The target is the 50S ribosomal protein L7ae-like protein from Clostridia.

Target sequence: MQPDLQDVQFFVGLKQSTEAIKNGTAKKAYIANDADDHIRLPFVALCNEKGVPLEFCETKEKLGKDFGISVCAACAVILK

Starting nanobody binder, numbered sequentially along the chain: EVQLVESGGGLVQAGGSLRLSCVASGITSSLDWMAWYRQPPGNERDWVATIVDSLKVYADSVKGRFTVSRDNAKNTLYLQMNSLEPEDTATYYCWDFWGDIWGQGTLVTVSS

The predicted pose of the binder on its target:
Amino acid sequence: MQPDLQDVQFFVGLKQSTEAIKNGTAKKAYIANDADDHIRLPFVALCNEKGVPLEFCETKEKLGKDFGISVCAACAVILK
Amino acid sequence: EVQLVESGGGLVQAGGSLRLSCVASGITSSLDWMAWYRQPPGNERDWVATIVDSLKVYADSVKGRFTVSRDNAKNTLYLQMNSLEPEDTATYYCWDFWGDIWGQGTLVTVSS
């Protein structure tokens, strides 16, 4: 169901998501609960530091599917 | 292009301390996301700590014992390792996120 991606710009993946969070263009971030600690923990900490709302998704598979890609994704953001 | 060189490894007794250094050189665009990893003998590379700007994040196994820091004037990343245990024996690598560049590693051996 969510996110609703119609008419919404977004990035999938750690590098683009991180850049958007750091430069203030991320509206909301998503992180998979089963993402590896070396990705998940710094990503969660960064979102908290920058004040970006964060939603935890059950798995990388579901997060990828929700953003319309055929592969797993550890994280994603929607843009302002 | 960034080159990363680790140093400061060596043999230390359990309970001891070491400080590792990772010097970045070459053409760099950003070093704001760097990390330490370690590879114990015969095992996979494990994440140790990450620094993003001033934000510091640690693996549970080292929290409270290790401290990551950075000196931007020297383009150097540090890992202060205290209260070392034999389980900390590994080759320690630094890593630049944006360039996906690894150093060659520095060996730390902790004897019981």
């Amino acid at each position: 169901m969510q996110p609703d991606l119609q008419d919404v710009q977004f990035f999938v993946g750690l590098k683009q998501s991180t850049e958007a969070i750091k430069n203030g263009t991320a509206k909301k971030a998503y992180i998979a609960n089963d993402a590896d600690d070396h990705i998940r923990l710094p990503f969660v900490a960064l979102c908290n530091e920058k004040g970006v709302p964060l939603e935890f998704c059950e798995t990388k598979e579901k997060l990828g599917k929700d953003f319309g890609i055929s592969v797993c994704a550890a994280c994603a953001v929607i843009l302002k | 292009e960034v080159q990363l060189v680790e140093s400061g490894g060596g043999l230390v007794q359990a309970g001891g301390s070491l400080r590792l250094s990772c010097v970045a050189s070459g053409i760099t665009s950003s070093l704001d996301w760097m990390a330490w990893y370690r590879q114990p003998p015969g095992n996979e590379r494990d994440w140790v700590a990450t620094i993003v700007d001033s934000l510091k994040v640690y693996a549970d196994s080292v929290k409270g014992r290790f401290t990551v820091s950075r000196d931007n004037a020297k383009n150097t990343l540090y890992l202060q390792m205290n209260s070392l245990e034999p389980e900390d024996t590994a080759t320690y690598y630094c890593w630049d996120f944006w360039g996906d560049i690894w150093g060659q590693g520095t060996l730390v051996t902790v004897s019981s």

All structures and outcomes here are predictions from a model, plausible but not verified by experiment.

In the binder's CDR2, Leu55 rests on target Ala45 and Leu46, and Val57 on target Leu41. What does Leu55→Ile + Val57→Ser do?

Result: The mutant is predicted to bind worse, and the model cannot place it reliably. A polar serine may suit this hydrophobic patch poorly, though either swap could be responsible.

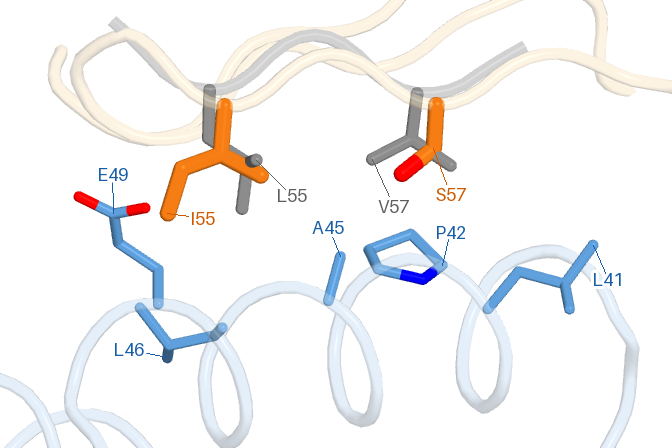
Leu55→Ile + Val57→Ser near target Leu41, Ala45 and Leu46, with old side chains gray, new ones orange and target residues blue. Each close-up shows one of several predicted models, with close polar atoms joined by dashes; some don't hold up in repeat predictions, and the text doesn't count them.

Binder Val52 grazes target Lys22 and Leu46, while Asp53 forms a salt bridge with that lysine. How does Val52→Leu + Asp53→Leu fare?

Result: The calculation favors this mutant, which becomes the parent sequence. Leu52 packs against target Pro42 and Leu46, and Leu53 against Lys22, while binder Trp33 leaves Pro42. Better hydrophobic packing probably outweighs the lost salt bridge.

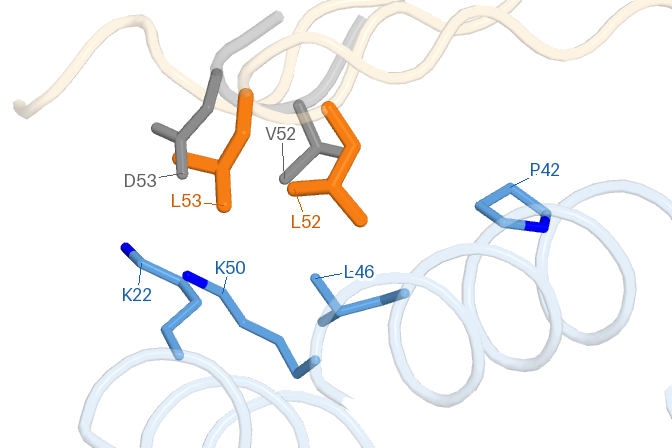
Val52→Leu + Asp53→Leu beside target Lys22, Pro42 and Leu46.

Binder Leu53 lies against target Lys22, and Leu55 against target Ala45, Leu46 and Glu49. What follows from Leu53→Phe + Leu55→Phe?

Result: The pair is computed to be strongly unfavorable, with no dependable pose. A rigid ring at 55 may be too bulky against the target helix.

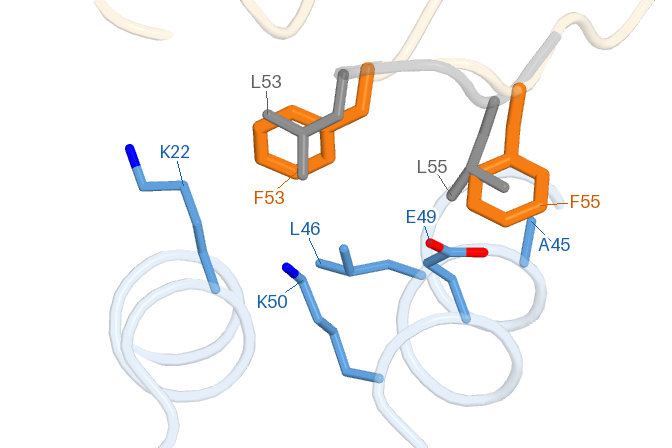
Leu53→Phe + Leu55→Phe near target Lys22, Ala45, Leu46 and Glu49.

Trp33 in CDR1 covers target Leu14 and Thr18, whereas Tyr58 in CDR2 only brushes target Leu41. What about Trp33→Ser + Tyr58→Leu?

Result: This mutant ranks far lower, and its placement is uncertain. Losing tryptophan's broad nonpolar face is the likelier cause.

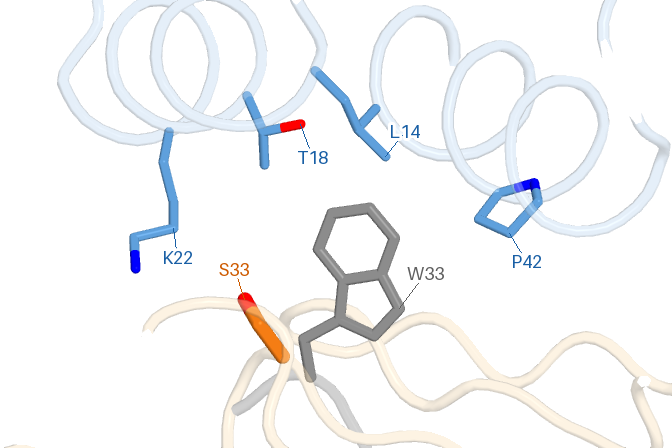
Trp33→Ser near target Leu14 and Thr18.

Binder Asp32 pairs with target Lys22, and Leu52 sits on target Pro42 and Leu46. How does Asp32→Glu + Leu52→Asp compare?

Result: Predicted binding is much worse, and no convincing pose emerges. Glutamate keeps the charge at 32, so suspicion falls on placing a carboxylate against nonpolar residues at 52.

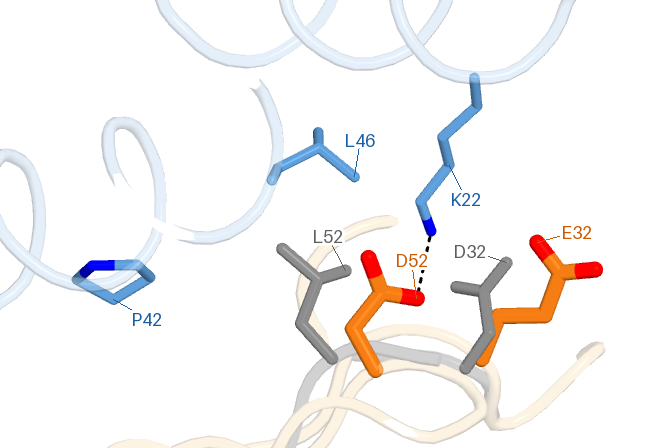
Asp32→Glu + Leu52→Asp near target Lys22, Pro42 and Leu46.

Binder Tyr58 skims target Leu41, and Trp98 in CDR3 lies across target Lys15, Thr18 and Glu19. What comes of Tyr58→Lys + Trp98→Met?

Result: The calculation disfavors the pair. Lys58 makes no lasting contact and Met98 has only a backbone hydrogen bond to target Lys15, although binder Trp33 regains target Pro42. Methionine probably cannot replace the ring's packing.

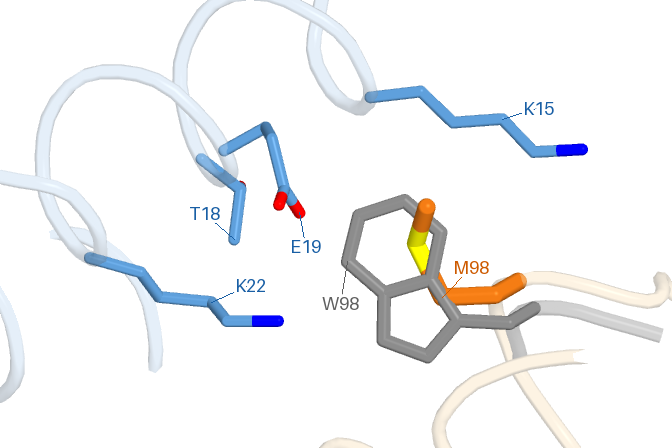
Trp98→Met beside target Lys15, Thr18 and Glu19.

Binder Leu52 contacts target Pro42 and Leu46, and Leu55 contacts target Ala45, Leu46 and Glu49. What is the effect of Leu52→Glu + Leu55→Lys?

Result: The swaps are predicted to be highly deleterious, leaving no trustworthy pose. Burying charges on this largely hydrophobic surface likely costs more than any pairing with target Glu49 could repay.

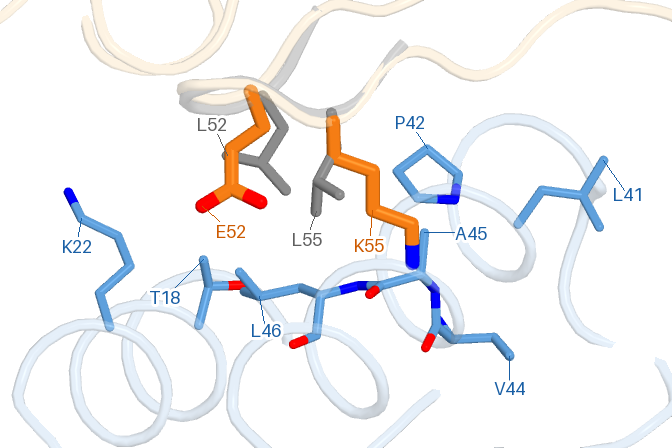
Leu52→Glu + Leu55→Lys, overlaid on the parent sequence's pose near target Pro42, Ala45 and Leu46.

Ser30 in CDR1 has no stable target contact, and Phe97 in CDR3 leans on target Leu14 and Lys15. How does Ser30→Asp + Phe97→Glu do?

Result: Predicted to bind better, this mutant is the new parent sequence. Asp30 forms a salt bridge with target Lys22, despite the like charge of target Glu19 nearby. Glu97 still touches target Leu14, binder Trp98 reaches it too, and Trp33 recovers target Pro42. Added negative charge may suit the lysines here.

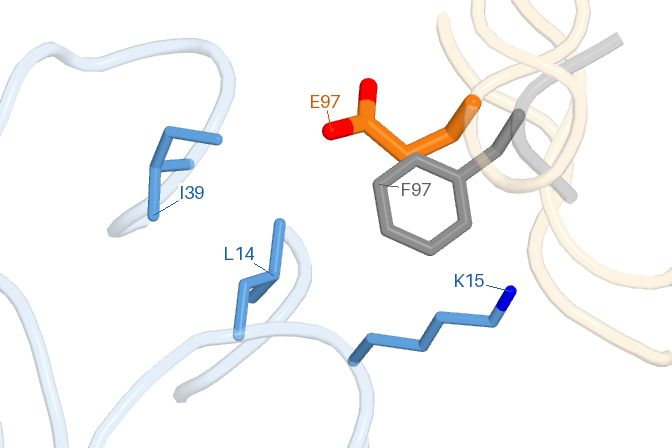
Phe97→Glu near target Leu14 and Lys15.

Binder Asp30 pairs with target Lys22 close to Glu19, while Trp33 spans target Leu14, Thr18 and Pro42. What happens with Asp30→Gly + Trp33→Phe?

Result: The mutant is strongly disfavored by the calculation. Gly30 makes no steady contact, Phe33 keeps only target Leu14, and binder Trp98 loses that leucine. Both the smaller ring and the missing charge may contribute.

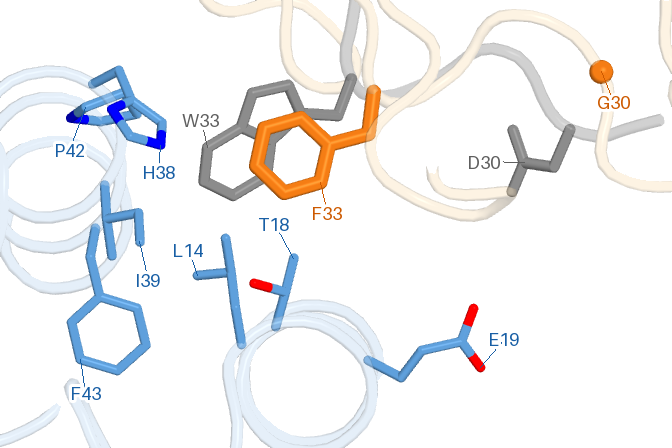
Asp30→Gly + Trp33→Phe near target Leu14, Thr18, Glu19 and Pro42.

Binder Asp30 has its salt bridge to target Lys22, and Trp98 covers target Leu14, Lys15 and Thr18. What does Asp30→Gly + Trp98→Tyr bring?

Result: It ranks much lower. Gly30 again loses contact, and Tyr98 merely grazes target Lys15. Tyrosine may be too small a substitute, but this mutant shares Gly30 with the previous one, so neither ring swap can be judged alone.

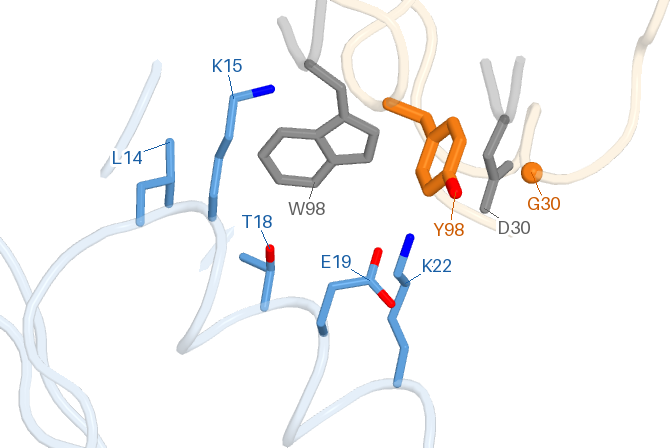
Asp30→Gly + Trp98→Tyr near target Leu14, Lys15, Thr18 and Lys22.

Binder Leu53 rests on target Lys22, and Leu55 on target Ala45, Leu46 and Glu49. How is Leu53→Ser + Leu55→Met received?

Result: The combination is computed to be unfavorable. Met55 keeps the same partners and binder Ser54 gains a hydrogen bond to target Glu49, but Ser53 hardly reaches Lys22. That lost packing may explain the drop.

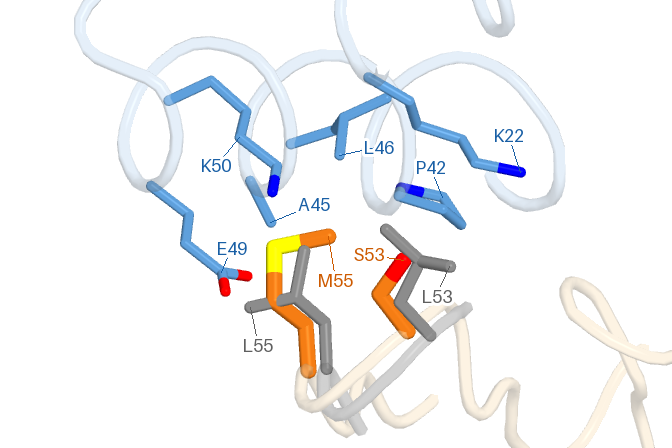
Leu53→Ser + Leu55→Met near target Lys22, Ala45, Leu46 and Glu49.

With the same two leucines on target Lys22 and on Ala45, Leu46 and Glu49, what does Leu53→Asp + Leu55→Val do?

Result: These swaps are predicted to be beneficial and enter the parent sequence. The restored Asp53 packs against target Lys22 and now forms a salt bridge with target Lys50, while Val55 retains all of leucine's partners. Binder Asp32 gains packing on target Lys22, Trp33 reaches target Ile39, and Asp30 is no longer close to target Glu19. Better charge pairing plausibly helps.

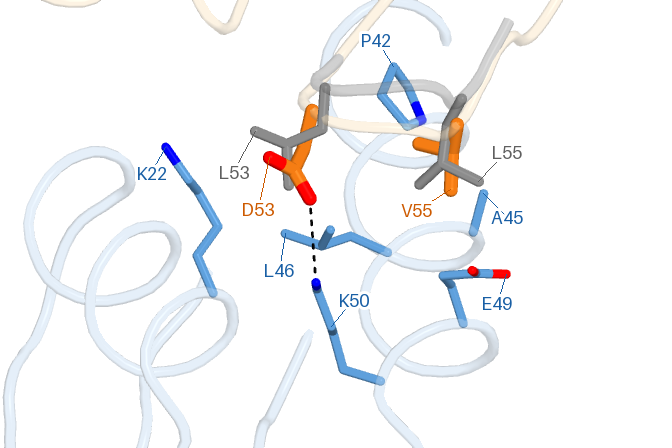
Leu53→Asp + Leu55→Val near target Lys22, Ala45, Leu46 and Lys50.

Binder Asp30 pairs with target Lys22, and Val57 sits against target Leu41 and Pro42. What about Asp30→Ser + Val57→Trp?

Result: The mutant is predicted to bind far worse and cannot be placed with confidence. Earlier parent sequences accommodated Ser30, which points to crowding by Trp57.

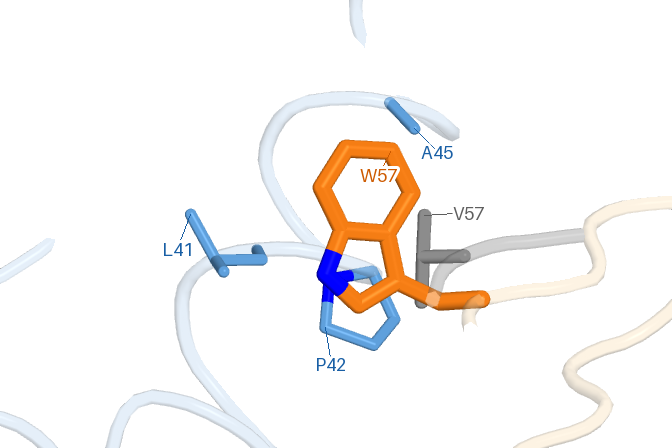
Val57→Trp beside target Leu41, Pro42 and Ala45.

Binder Asp32 both packs and pairs with target Lys22, while Ser54 lightly touches target Glu49. How does Asp32→Tyr + Ser54→Ala fare?

Result: This mutant ranks lower. Tyr32 keeps the packing without the salt bridge, and Ala54 loses contact. Binder Trp33 and Trp98 also leave target Ile39 and Leu14, respectively. The missing charge pair is a plausible cause.

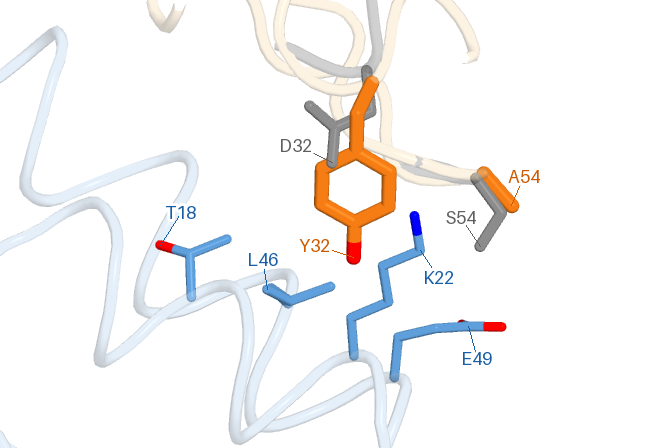
Asp32→Tyr + Ser54→Ala near target Lys22 and Glu49.

Binder Asp53 contacts target Lys22 and pairs with Lys50, and Val57 touches target Leu41 and Pro42. What follows from Asp53→Tyr + Val57→Ala?

Result: The swaps are predicted to be neutral, so the parent sequence stays. Tyr53 spreads over target Thr18, Lys22 and Leu46, and Ala57 keeps valine's partners. The wider packing may offset the salt bridges lost from binder positions 30, 32 and 53.

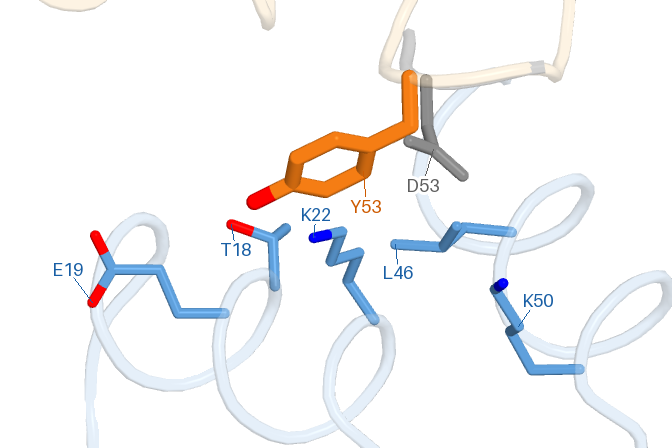
Asp53→Tyr near target Thr18, Lys22, Leu46 and Lys50.

Neither Lys56 in CDR2 nor Gly99 in CDR3 makes steady contact with the target. What does Lys56→Ile + Gly99→Arg do?

Result: The pair is computed to be favorable and joins the parent sequence. Neither new residue contacts the target steadily, so any effect is presumably indirect, perhaps through loop shape. Binder Trp33 trades target Ile39 for Lys15, Leu52 reaches target Thr18, and Glu97 gains a backbone hydrogen bond to Lys15. At target Lys22, the Asp30 salt bridge and Asp32 packing disappear.

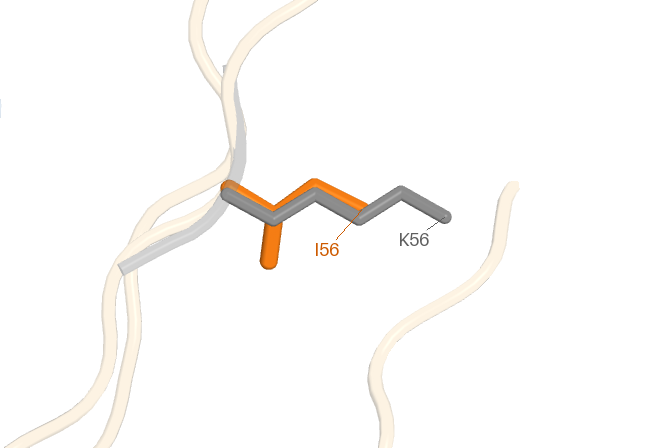
Lys56→Ile, with no target residue near enough to draw.

Binder Leu52 lies on target Thr18, Pro42 and Leu46, and Asp100 in CDR3 forms a salt bridge with target Lys15. How does Leu52→Ile + Asp100→Trp compare?

Result: The calculation disfavors this mutant. Ile52 exchanges target Pro42 for Lys22, binder Trp47 picks up Pro42, and Trp100 finds no stable partner. Hydrogen bonds from binder Ser54 to target Glu49 and Glu97 to target Lys15 also vanish. The lost polar contacts probably matter.

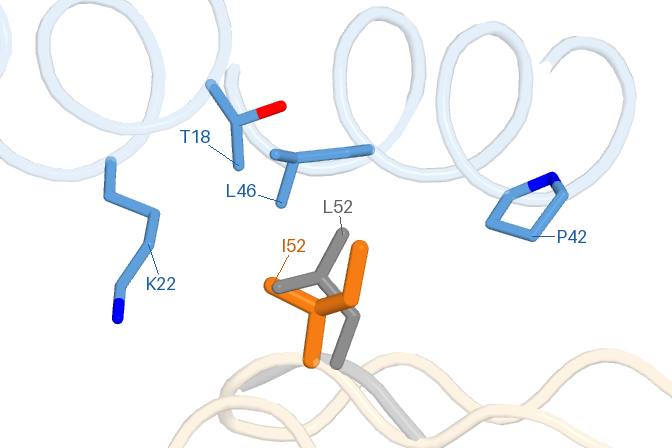
Leu52→Ile near target Thr18, Lys22, Pro42 and Leu46.

The best design is therefore the parent sequence that includes Ile56 and Arg99. It ranks far higher than the start, has a confidently modelled interface, and carries Ser30→Asp + Val52→Leu + Leu55→Val + Lys56→Ile + Phe97→Glu + Gly99→Arg.

Final sequence: EVQLVESGGGLVQAGGSLRLSCVASGITSDLDWMAWYRQPPGNERDWVATILDSVIVYADSVKGRFTVSRDNAKNTLYLQMNSLEPEDTATYYCWDEWRDIWGQGTLVTVSS

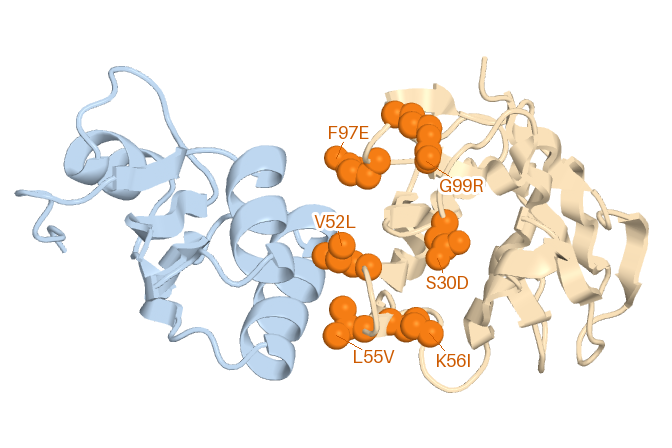
The final complex, with the target pale blue, the binder pale orange and side chains that differ from the start as orange spheres.

Because every mutant combines two swaps, single-position preferences are inferences. The predictions favor tryptophan at binder positions 33 and 98, covering the target helix from Leu14 to Glu19. On the target surface from Leu41 to Leu46, they favor modest hydrophobic side chains: leucine at 52, valine or leucine at 55, and valine or perhaps alanine at 57. Binder Trp47 and Thr50, never varied, add packing on target Asp37, His38, Leu41 and Pro42.

Around this core, the predictions favor acids facing the target's lysines: Asp32 at Lys22, Asp53 at Lys50 and Asp100 at Lys15. Position 53 also accepts leucine or tyrosine, and Ser54 offers a hydrogen bond to target Glu49. They argue against smaller residues in place of Trp33 or Trp98, charges at 52 or 55, large rings at 55 or 57, and glycine at 30.